The target was holo-[acyl-carrier-protein] synthase from an unclassified member of candidate division Zixibacteria.

Target sequence: MAKAKNSIGIDLVEVSKIQASHKRFGRRFLAKVLTKGEMAYCRRKRNFYQSISVRFAAKEAFKKALSIYWAKSISWQEVEVTVNKNKVPELKLSPRLRRILGNKQIALSLSHTENFAVAVVLISSIHNS

Starting minibinder: MTAEEILEEAKEALRDAIDMYFFYATEFGLDPSGGPESDSFFRIAYDTYLDALRLLREYLRSR

Predicted starting complex, target first:
Amino acid sequence: MAKAKNSIGIDLVEVSKIQASHKRFGRRFLAKVLTKGEMAYCRRKRNFYQSISVRFAAKEAFKKALSIYWAKSISWQEVEVTVNKNKVPELKLSPRLRRILGNKQIALSLSHTENFAVAVVLISSIHNS
Amino acid sequence: MTAEEILEEAKEALRDAIDMYFFYATEFGLDPSGGPESDSFFRIAYDTYLDALRLLREYLRSR
């Protein structure tokens, strides 16, 4: 069966569940989900829980998009949401995940309201005819 | 870390994993019958359990 050249994943997260998890489990929950860089970034934001929630959603959306190329589990720590010099969010992958995807390109879009966070990930192949 | 510190960290991770699983099932109303891959929060609890196992193995090698 031929695999699709492009794959899309989406995830919607209730901010209240992220907040409840953090209030109950503290650093154990946050350190499981967020990289150190992500944690430092989110702690500086007014919308602390929304910032965490979009990152949670981004990693879940990525896992869904990845599934057609790689069916095995991945670590939360292998995917990092970064913000480039133009304030645009991007996904930074572990060397292992980058090797799995080769030269495939990854696009990320994030949005949130007070109560919900959503992320969309597109993984696309470069086609050279 | 000392062997004693590794063991205490392993115990704490195990307690947290158990608490997470029950908290997500009861307070978030998630169905545990689908196993750890059935929901992102159950996966977090399961990953925390795997941390406990890794720490326990490290303790056993260090004593």
């Amino acid at each position: 069966m031929a695999k699709a050249k492009n794959s899309i994943g989406i995830d919607l997260v209730e901010v209240s569940k992220i907040q409840a998890s953090h209030k109950r489990f503290g650093r154990r929950f946050l350190a499981k989900v967020l990289t150190k860089g992500e944690m430092a970034y989110c702690r500086r934001k007014r919308n602390f829980y929304q910032s965490i929630s979009v990152r949670f959603a981004a990693k879940e959306a990525f896992k869904k998009a990845l599934s057609i190329y790689w069916a095995k589990s991945i670590s939360w720590q292998e995917v990092e949401v970064t913000v480039n010099k133009n304030k645009v969010p991007e996904l930074k992958l572990s060397p292992r995940l980058r090797r799995i995807l080769g030269n495939k390109q990854i696009a990320l879009s994030l949005s949130h309201t007070e109560n919900f966070a959503v992320a969309v990930v597109l993984i696309s192949s470069i086609h050279n005819s | 870390m000392t062997a004693e510190e590794i063991l205490e960290e392993a115990k704490e991770a195990l307690r947290d994993a158990i608490d997470m699983y029950f908290f997500y099932a009861t307070e978030f109303g998630l169905d545990p019958s689908g196993g750890p891959e059935s929901d992102s929060f159950f996966r977090i609890a399961y990953d925390t359990y795997l941390d406990a196992l890794r720490l326990l193995r490290e303790y056993l090698r260090s004593r």

Every structure and outcome here came from a prediction of the interface, and none from an experiment.

Round 1 introduced Asp19→Glu/Tyr24→Phe/Ser40→Pro/Arg61→Glu into the binder. Tyr24 had hydrogen-bonded to the target's Ser21 and Ser40 to its Glu60, while Asp19 lay against its Phe25. The variant ranked level with the parent, the running best, which was kept. Both hydrogen bonds disappeared, but Glu19 paired with the target's Arg24 and Pro40 reached its Trp76, perhaps in compensation.

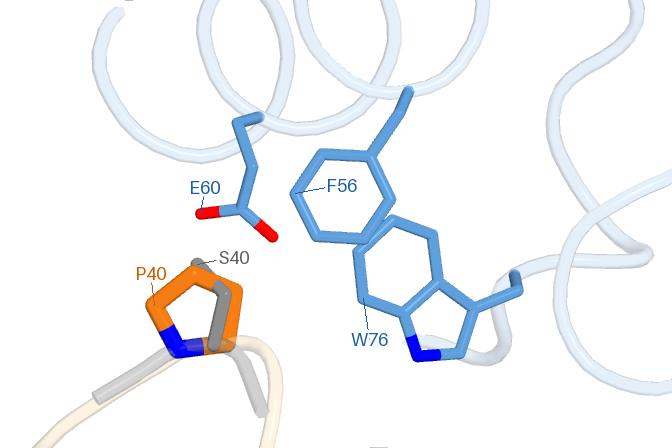
Ser40→Pro beside the target's Phe56, Glu60 and Trp76, with the old side chain gray, the new one orange and target residues blue. Here and below, any dashes link polar atoms that lie close in one sampled model; the description keeps to bonds found in a majority of the models.

Round 2 tried Glu9→Arg/Phe28→Ile/Arg43→Met/Asp47→Leu. Phe28 had rested on the target's Lys17 and Ala20, Arg43 had formed a salt bridge with its Glu60, and Asp47 had hydrogen-bonded to its Trp76. By the model, the variant was far less likely to bind. It could not be placed reliably, possibly because methionine and leucine cannot replace those polar interactions.

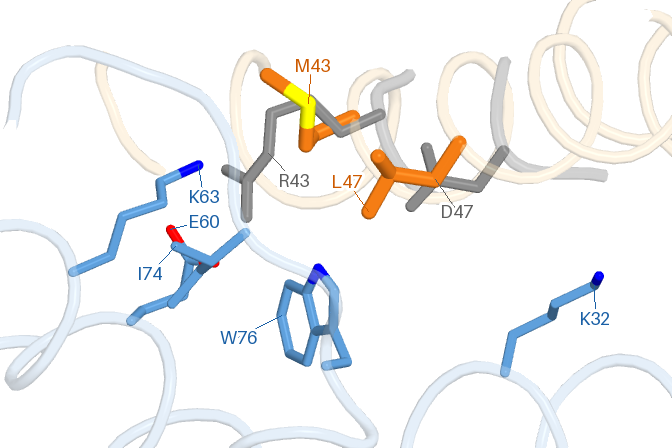
Arg43→Met/Asp47→Leu near the target's Lys32, Glu60, Lys63 and Trp76.

In round 3 the mutations were Glu9→Tyr/Glu12→Ser/Ala13→Glu/Phe41→Leu. Glu12 had paired with the target's Arg28, and Phe41 had nestled among its Lys17, Ile18, Phe29 and Phe56. Predicted affinity was lower. Glu13 found the target's Lys32, but Ser12 lost Arg28 and Leu41 retained only Lys17, suggesting an underfilled hydrophobic pocket.

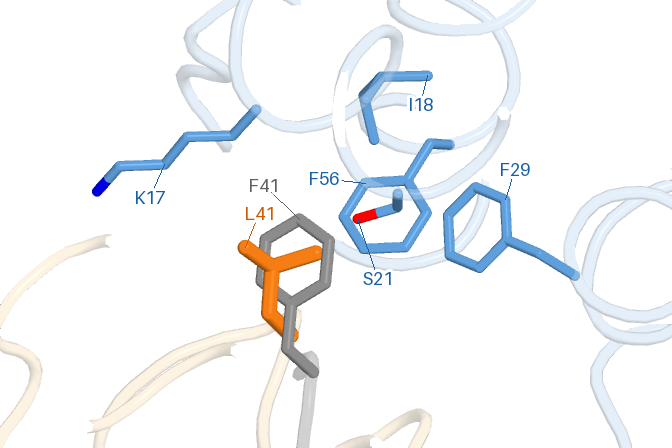
Phe41→Leu among the target's Lys17, Ile18, Phe29 and Phe56.

Round 4 combined Asp16→Glu/Asp47→Glu/Thr48→Val/Glu58→Lys. Asp16 and Thr48 had contacted the target's Arg28, and Asp47 its Lys32 and Trp76. The prediction showed essentially no change, so the parent stayed. Glu16 preserved the salt bridge to Arg28, and Val48's added contact with Lys32 may have balanced the hydrogen bonds lost at position 47.

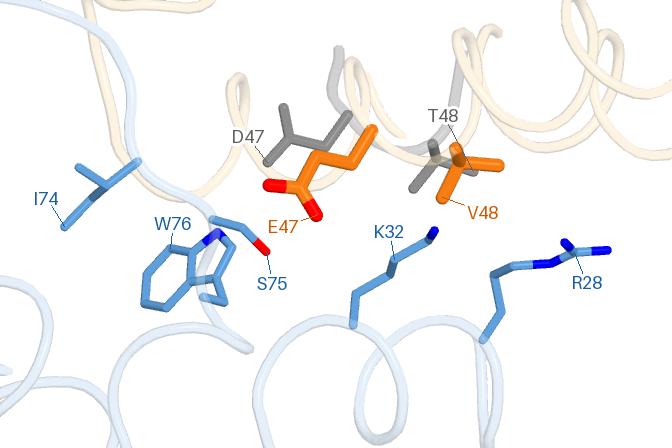
Asp47→Glu/Thr48→Val near the target's Arg28, Lys32 and Trp76.

Round 5 tested Glu12→Asp/Asp19→Glu/Phe23→Val/Glu37→Asp. Phe23 had covered the target's Ala20, Arg24 and Phe25, while Glu12 and Glu37 had paired with its Arg28 and Lys63. This design came out behind in the prediction. Both shortened acids lost their salt bridges, and Val23 touched only Phe25. New bridges from the binder's Glu19 and Glu27 to Arg24 apparently did not make up for the lost reach.

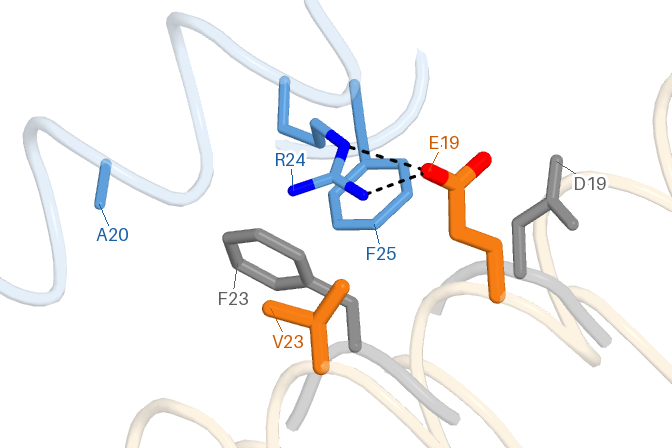
Phe23→Val/Asp19→Glu beside the target's Ala20, Arg24 and Phe25.

Round 6 made Asp19→Glu/Ser40→Ala/Asp47→Glu/Arg54→Glu. Asp19 had touched the target's Phe25, Ser40 its Phe56 and Glu60, and Asp47 its Lys32 and Trp76; Arg54 had no lasting partner. Together these were expected to enhance affinity, and the variant became the parent. Glu19 added a salt bridge to the target's Arg24, while Glu47 kept only the contact with Lys32. Ala40 gave up the Glu60 hydrogen bond but gained Trp76. A small nonpolar, helix-favoring residue plausibly suited that aromatic setting, though no mutation was tested alone.

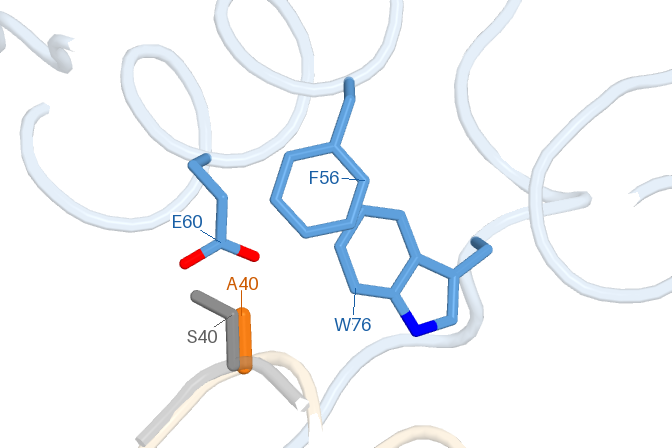
Ser40→Ala beside the target's Phe56, Glu60 and Trp76.

Round 7 applied Glu19→Asp/Met20→Ala/Phe23→Leu/Asp51→Glu to that design. Met20 had spanned the target's Phe25, Arg28 and Phe29, Phe23 had shared Phe25, and Asp51 had paired with its Lys32. The variant ranked far lower. Its binding position was uncertain, and thinner hydrophobic cover over Phe25 was one plausible cause.

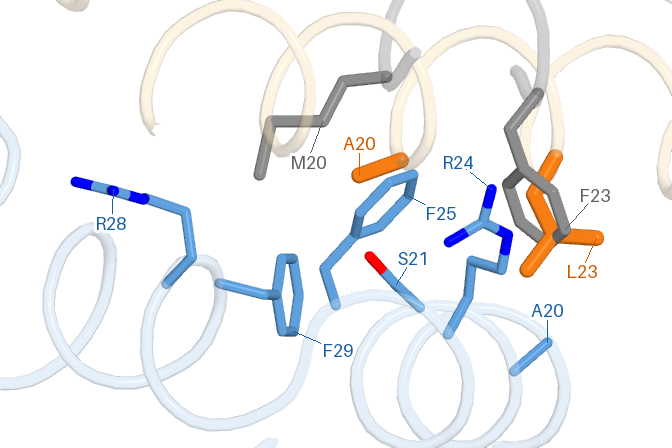
Met20→Ala/Phe23→Leu, overlaid on the parent's pose, near the target's Arg24, Phe25, Arg28 and Phe29.

Round 8 brought Glu12→Ile/Ala13→Asp/Phe23→His/Ile44→Val. Phe23 had lain across the target's Ala20, Arg24 and Phe25, and Ile44 had met its Phe29, Lys32, Val33, Phe56 and Trp76. The model judged binding less likely. Asp13 paired with the target's Arg28, but His23 lost Ala20 and Val44 lost Lys32 and Phe56. The more polar ring at position 23 may have been a poorer partner for Phe25.

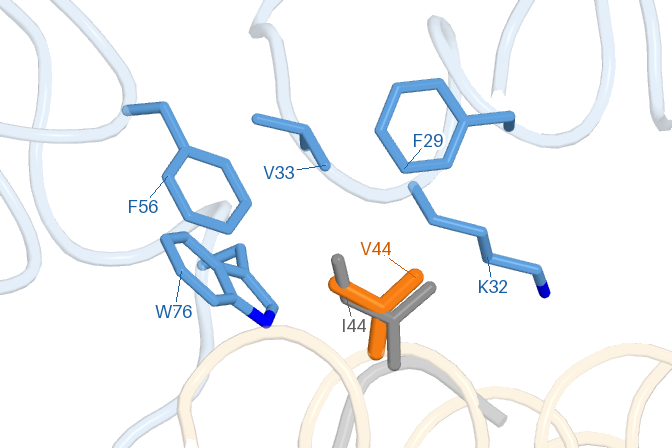
Ile44→Val among the target's Phe29, Lys32, Val33, Phe56 and Trp76.

For round 9 the set was Ala13→Arg/Glu19→Ala/Phe28→Met/Arg43→Val. Glu19 and Arg43 had formed salt bridges with the target's Arg24 and Glu60, and Phe28 had touched its Lys17 and Ala20. Predicted affinity fell sharply. Both bridges vanished, Met28 traded Ala20 for the target's Ser21, and Arg13 brought positive charge close to its Arg28. Poorer charge matching probably contributed.

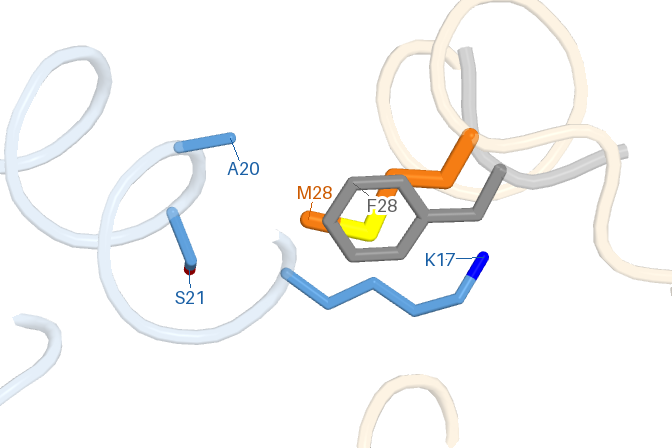
Phe28→Met beside the target's Lys17, Ala20 and Ser21.

Round 10 examined Asp16→Phe/Met20→Ile/Tyr24→Trp/Asp51→Tyr. The aspartates had paired with the target's Arg28 and Lys32, while Met20 and Tyr24 had met its Phe25. The variant came out far behind in the prediction. No dependable arrangement emerged, perhaps because aromatic rings had displaced the acids serving those basic residues.

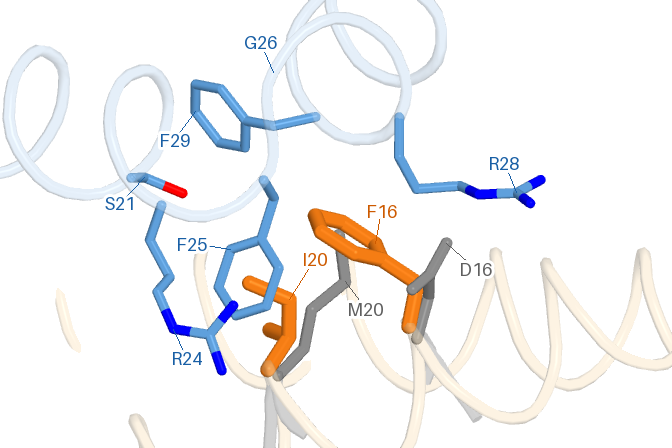
Met20→Ile/Asp16→Phe, overlaid on the parent's pose, near the target's Phe25, Arg28 and Phe29.

Round 11 used Phe23→Asp/Phe28→Tyr/Ile44→Trp/Glu47→Trp. The phenylalanines had shared the target's Ala20, Ile44 had sat between its Phe29 and Trp76, and Glu47 had leaned on its Lys32. These mutations were expected to reduce affinity greatly. The complex was left unresolved; tryptophan may have overcrowded position 44, and aspartate removed hydrophobic surface at 23.

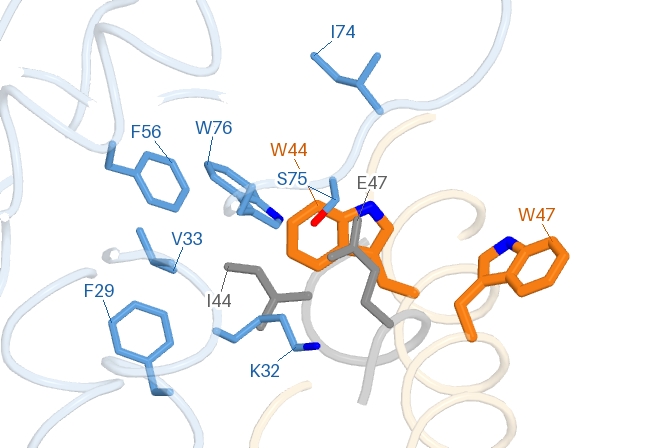
Ile44→Trp/Glu47→Trp, overlaid on the parent's pose, near the target's Phe29, Lys32, Phe56 and Trp76.

Round 12 comprised Asp39→Asn/Ile44→Val/Leu56→Tyr/Arg61→Glu. Only Ile44 had consistently touched the target, in the hydrophobic patch that included its Phe56. The variant ranked lower. Val44 lost Phe56, the binder's Glu9 and Thr48 lost the target's Arg28, and Glu47 gained a hydrogen bond to the backbone of its Trp76. These shifts did not clearly identify a cause.

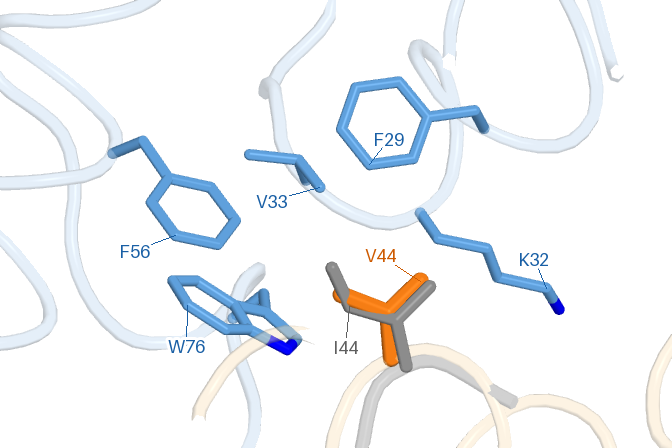
Ile44→Val beside the target's Phe29, Val33, Phe56 and Trp76.

In round 13 the binder received Glu37→Tyr/Phe41→Met/Glu47→Asp/Asp51→Gly. Glu37 had paired with the target's Lys63, Phe41 had occupied the pocket by its Ile18, and Glu47 and Asp51 had engaged its Lys32. Binding became much less likely, by the model. With no trustworthy placement, the cause could only be inferred: a ring and charged partners were gone, and glycine may have loosened the second helix.

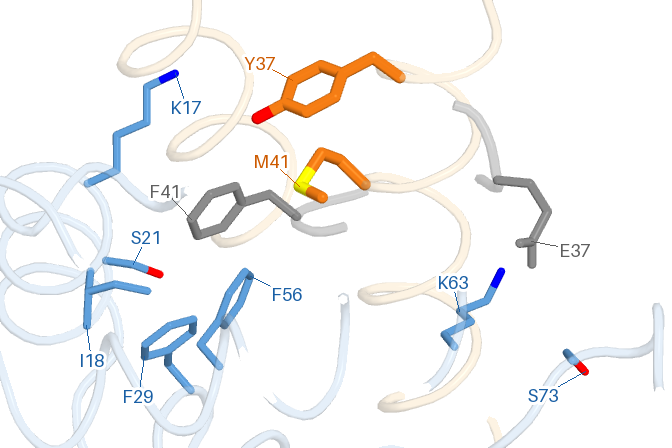
Phe41→Met/Glu37→Tyr, overlaid on the parent's pose, near the target's Ile18, Phe29, Phe56 and Lys63.

Round 14 substituted Asp16→Leu/Arg43→Met/Glu47→Tyr/Asp51→Phe. The original side chains had met the target's Arg28, Glu60 and Lys32, mostly through salt bridges. Predicted affinity was far lower. The model settled on no clear complex, consistent with a need for complementary charges around the hydrophobic patch.

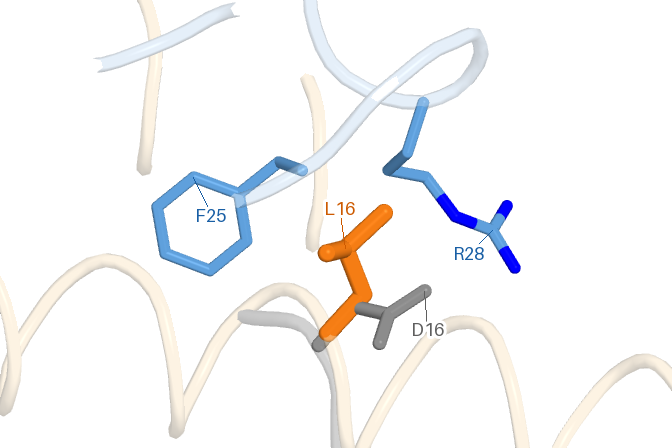
Asp16→Leu, overlaid on the parent's pose, beside the target's Phe25 and Arg28.

Round 15 involved Ile6→Leu/Ala13→Val/Ile44→Val/Thr48→Ile. Ala13 had grazed the target's Arg28, Thr48 had rested against it, and Ile44 had sat in the hydrophobic patch; Ile6 had no regular contact. The variant came out ahead in the prediction and replaced the parent. Ile48 lay against both Arg28 and the target's Lys32, whose long aliphatic stems can accommodate a nonpolar neighbor. The binder's Glu47 gained a hydrogen bond to the target's Ser75 and contact with its Trp76. These gains may have outweighed losses such as Val44's contact with Phe56. Since Val44 also appeared in rounds 8 and 12, the combination seemed to matter.

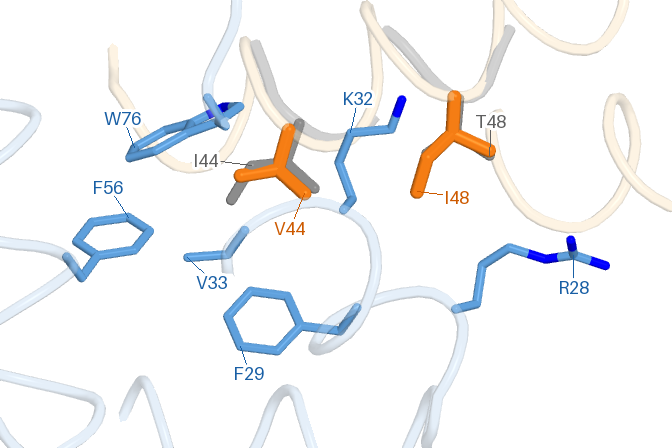
Ile44→Val/Thr48→Ile among the target's Arg28, Phe29, Lys32 and Trp76.

Round 16 tried Phe23→Ala/Arg43→Trp/Ile48→Glu/Asp51→Gln on this parent. Phe23 had covered the target's Arg24 and Phe25, Arg43 had paired with its Glu60, and Ile48 and Asp51 had contacted its Lys32. The variant ranked much lower. Its placement was unreliable, plausibly because hydrophobic contacts and salt bridges were removed together.

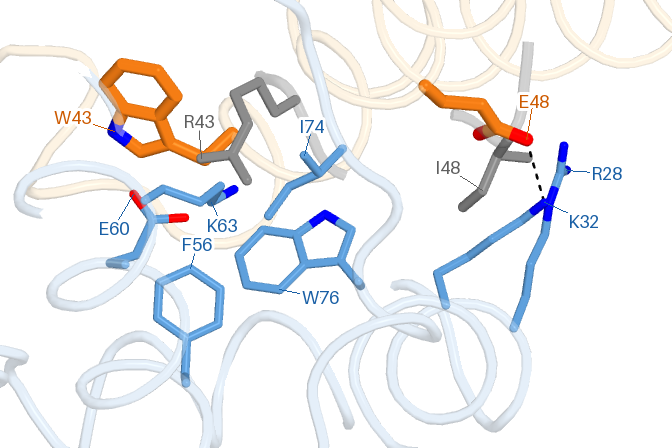
Arg43→Trp/Ile48→Glu near the target's Arg28, Lys32, Glu60 and Trp76.

The best design was that of round 15, which also carried the round 6 mutations. It ranked above the start and had a confidently predicted interface.

Final sequence: MTAEELLEEAKEVLRDAIEMYFFYATEFGLDPSGGPESDAFFRVAYEIYLDALELLREYLRSR

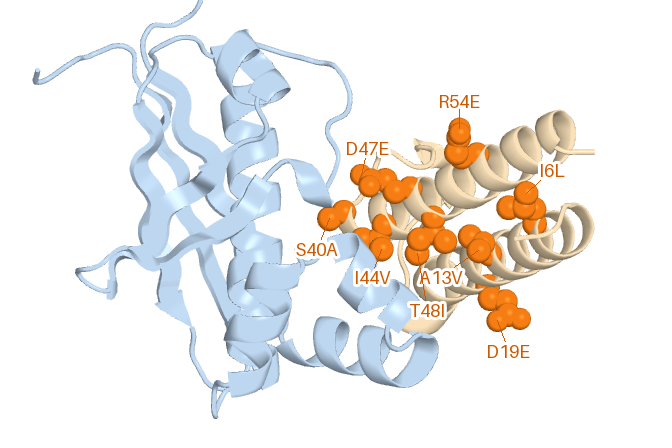
The final complex, with the target pale blue, the binder pale orange and side chains differing from the start as orange spheres.

The predictions favored a hydrophobic center on the binder: Met20 and Phe23 over the target's Phe25, Phe28 against its Lys17 and Ala20, and Phe41 beside its Ile18, Phe29 and Phe56. They preferred a small Ala40, valine or isoleucine at 44, and Ile48 along the target's Arg28 and Lys32. Tyr24 hydrogen-bonded to the target's Ser21, although phenylalanine appeared tolerable there.

Around that center, they favored an acid at binder position 16 for the target's Arg28, Arg43 for its Glu60, Glu47 near its Ser75 and Trp76, and Asp51 for its Lys32. Every variant that replaced Met20, Phe28, Arg43 or Asp51 ranked far lower, and every one that replaced Phe23 or Phe41 also fell behind, though always alongside other mutations. The model thus argued against shrinking the aromatic anchors, exchanging these charged residues for hydrophobic ones, or adding positive charge near the target's Arg28.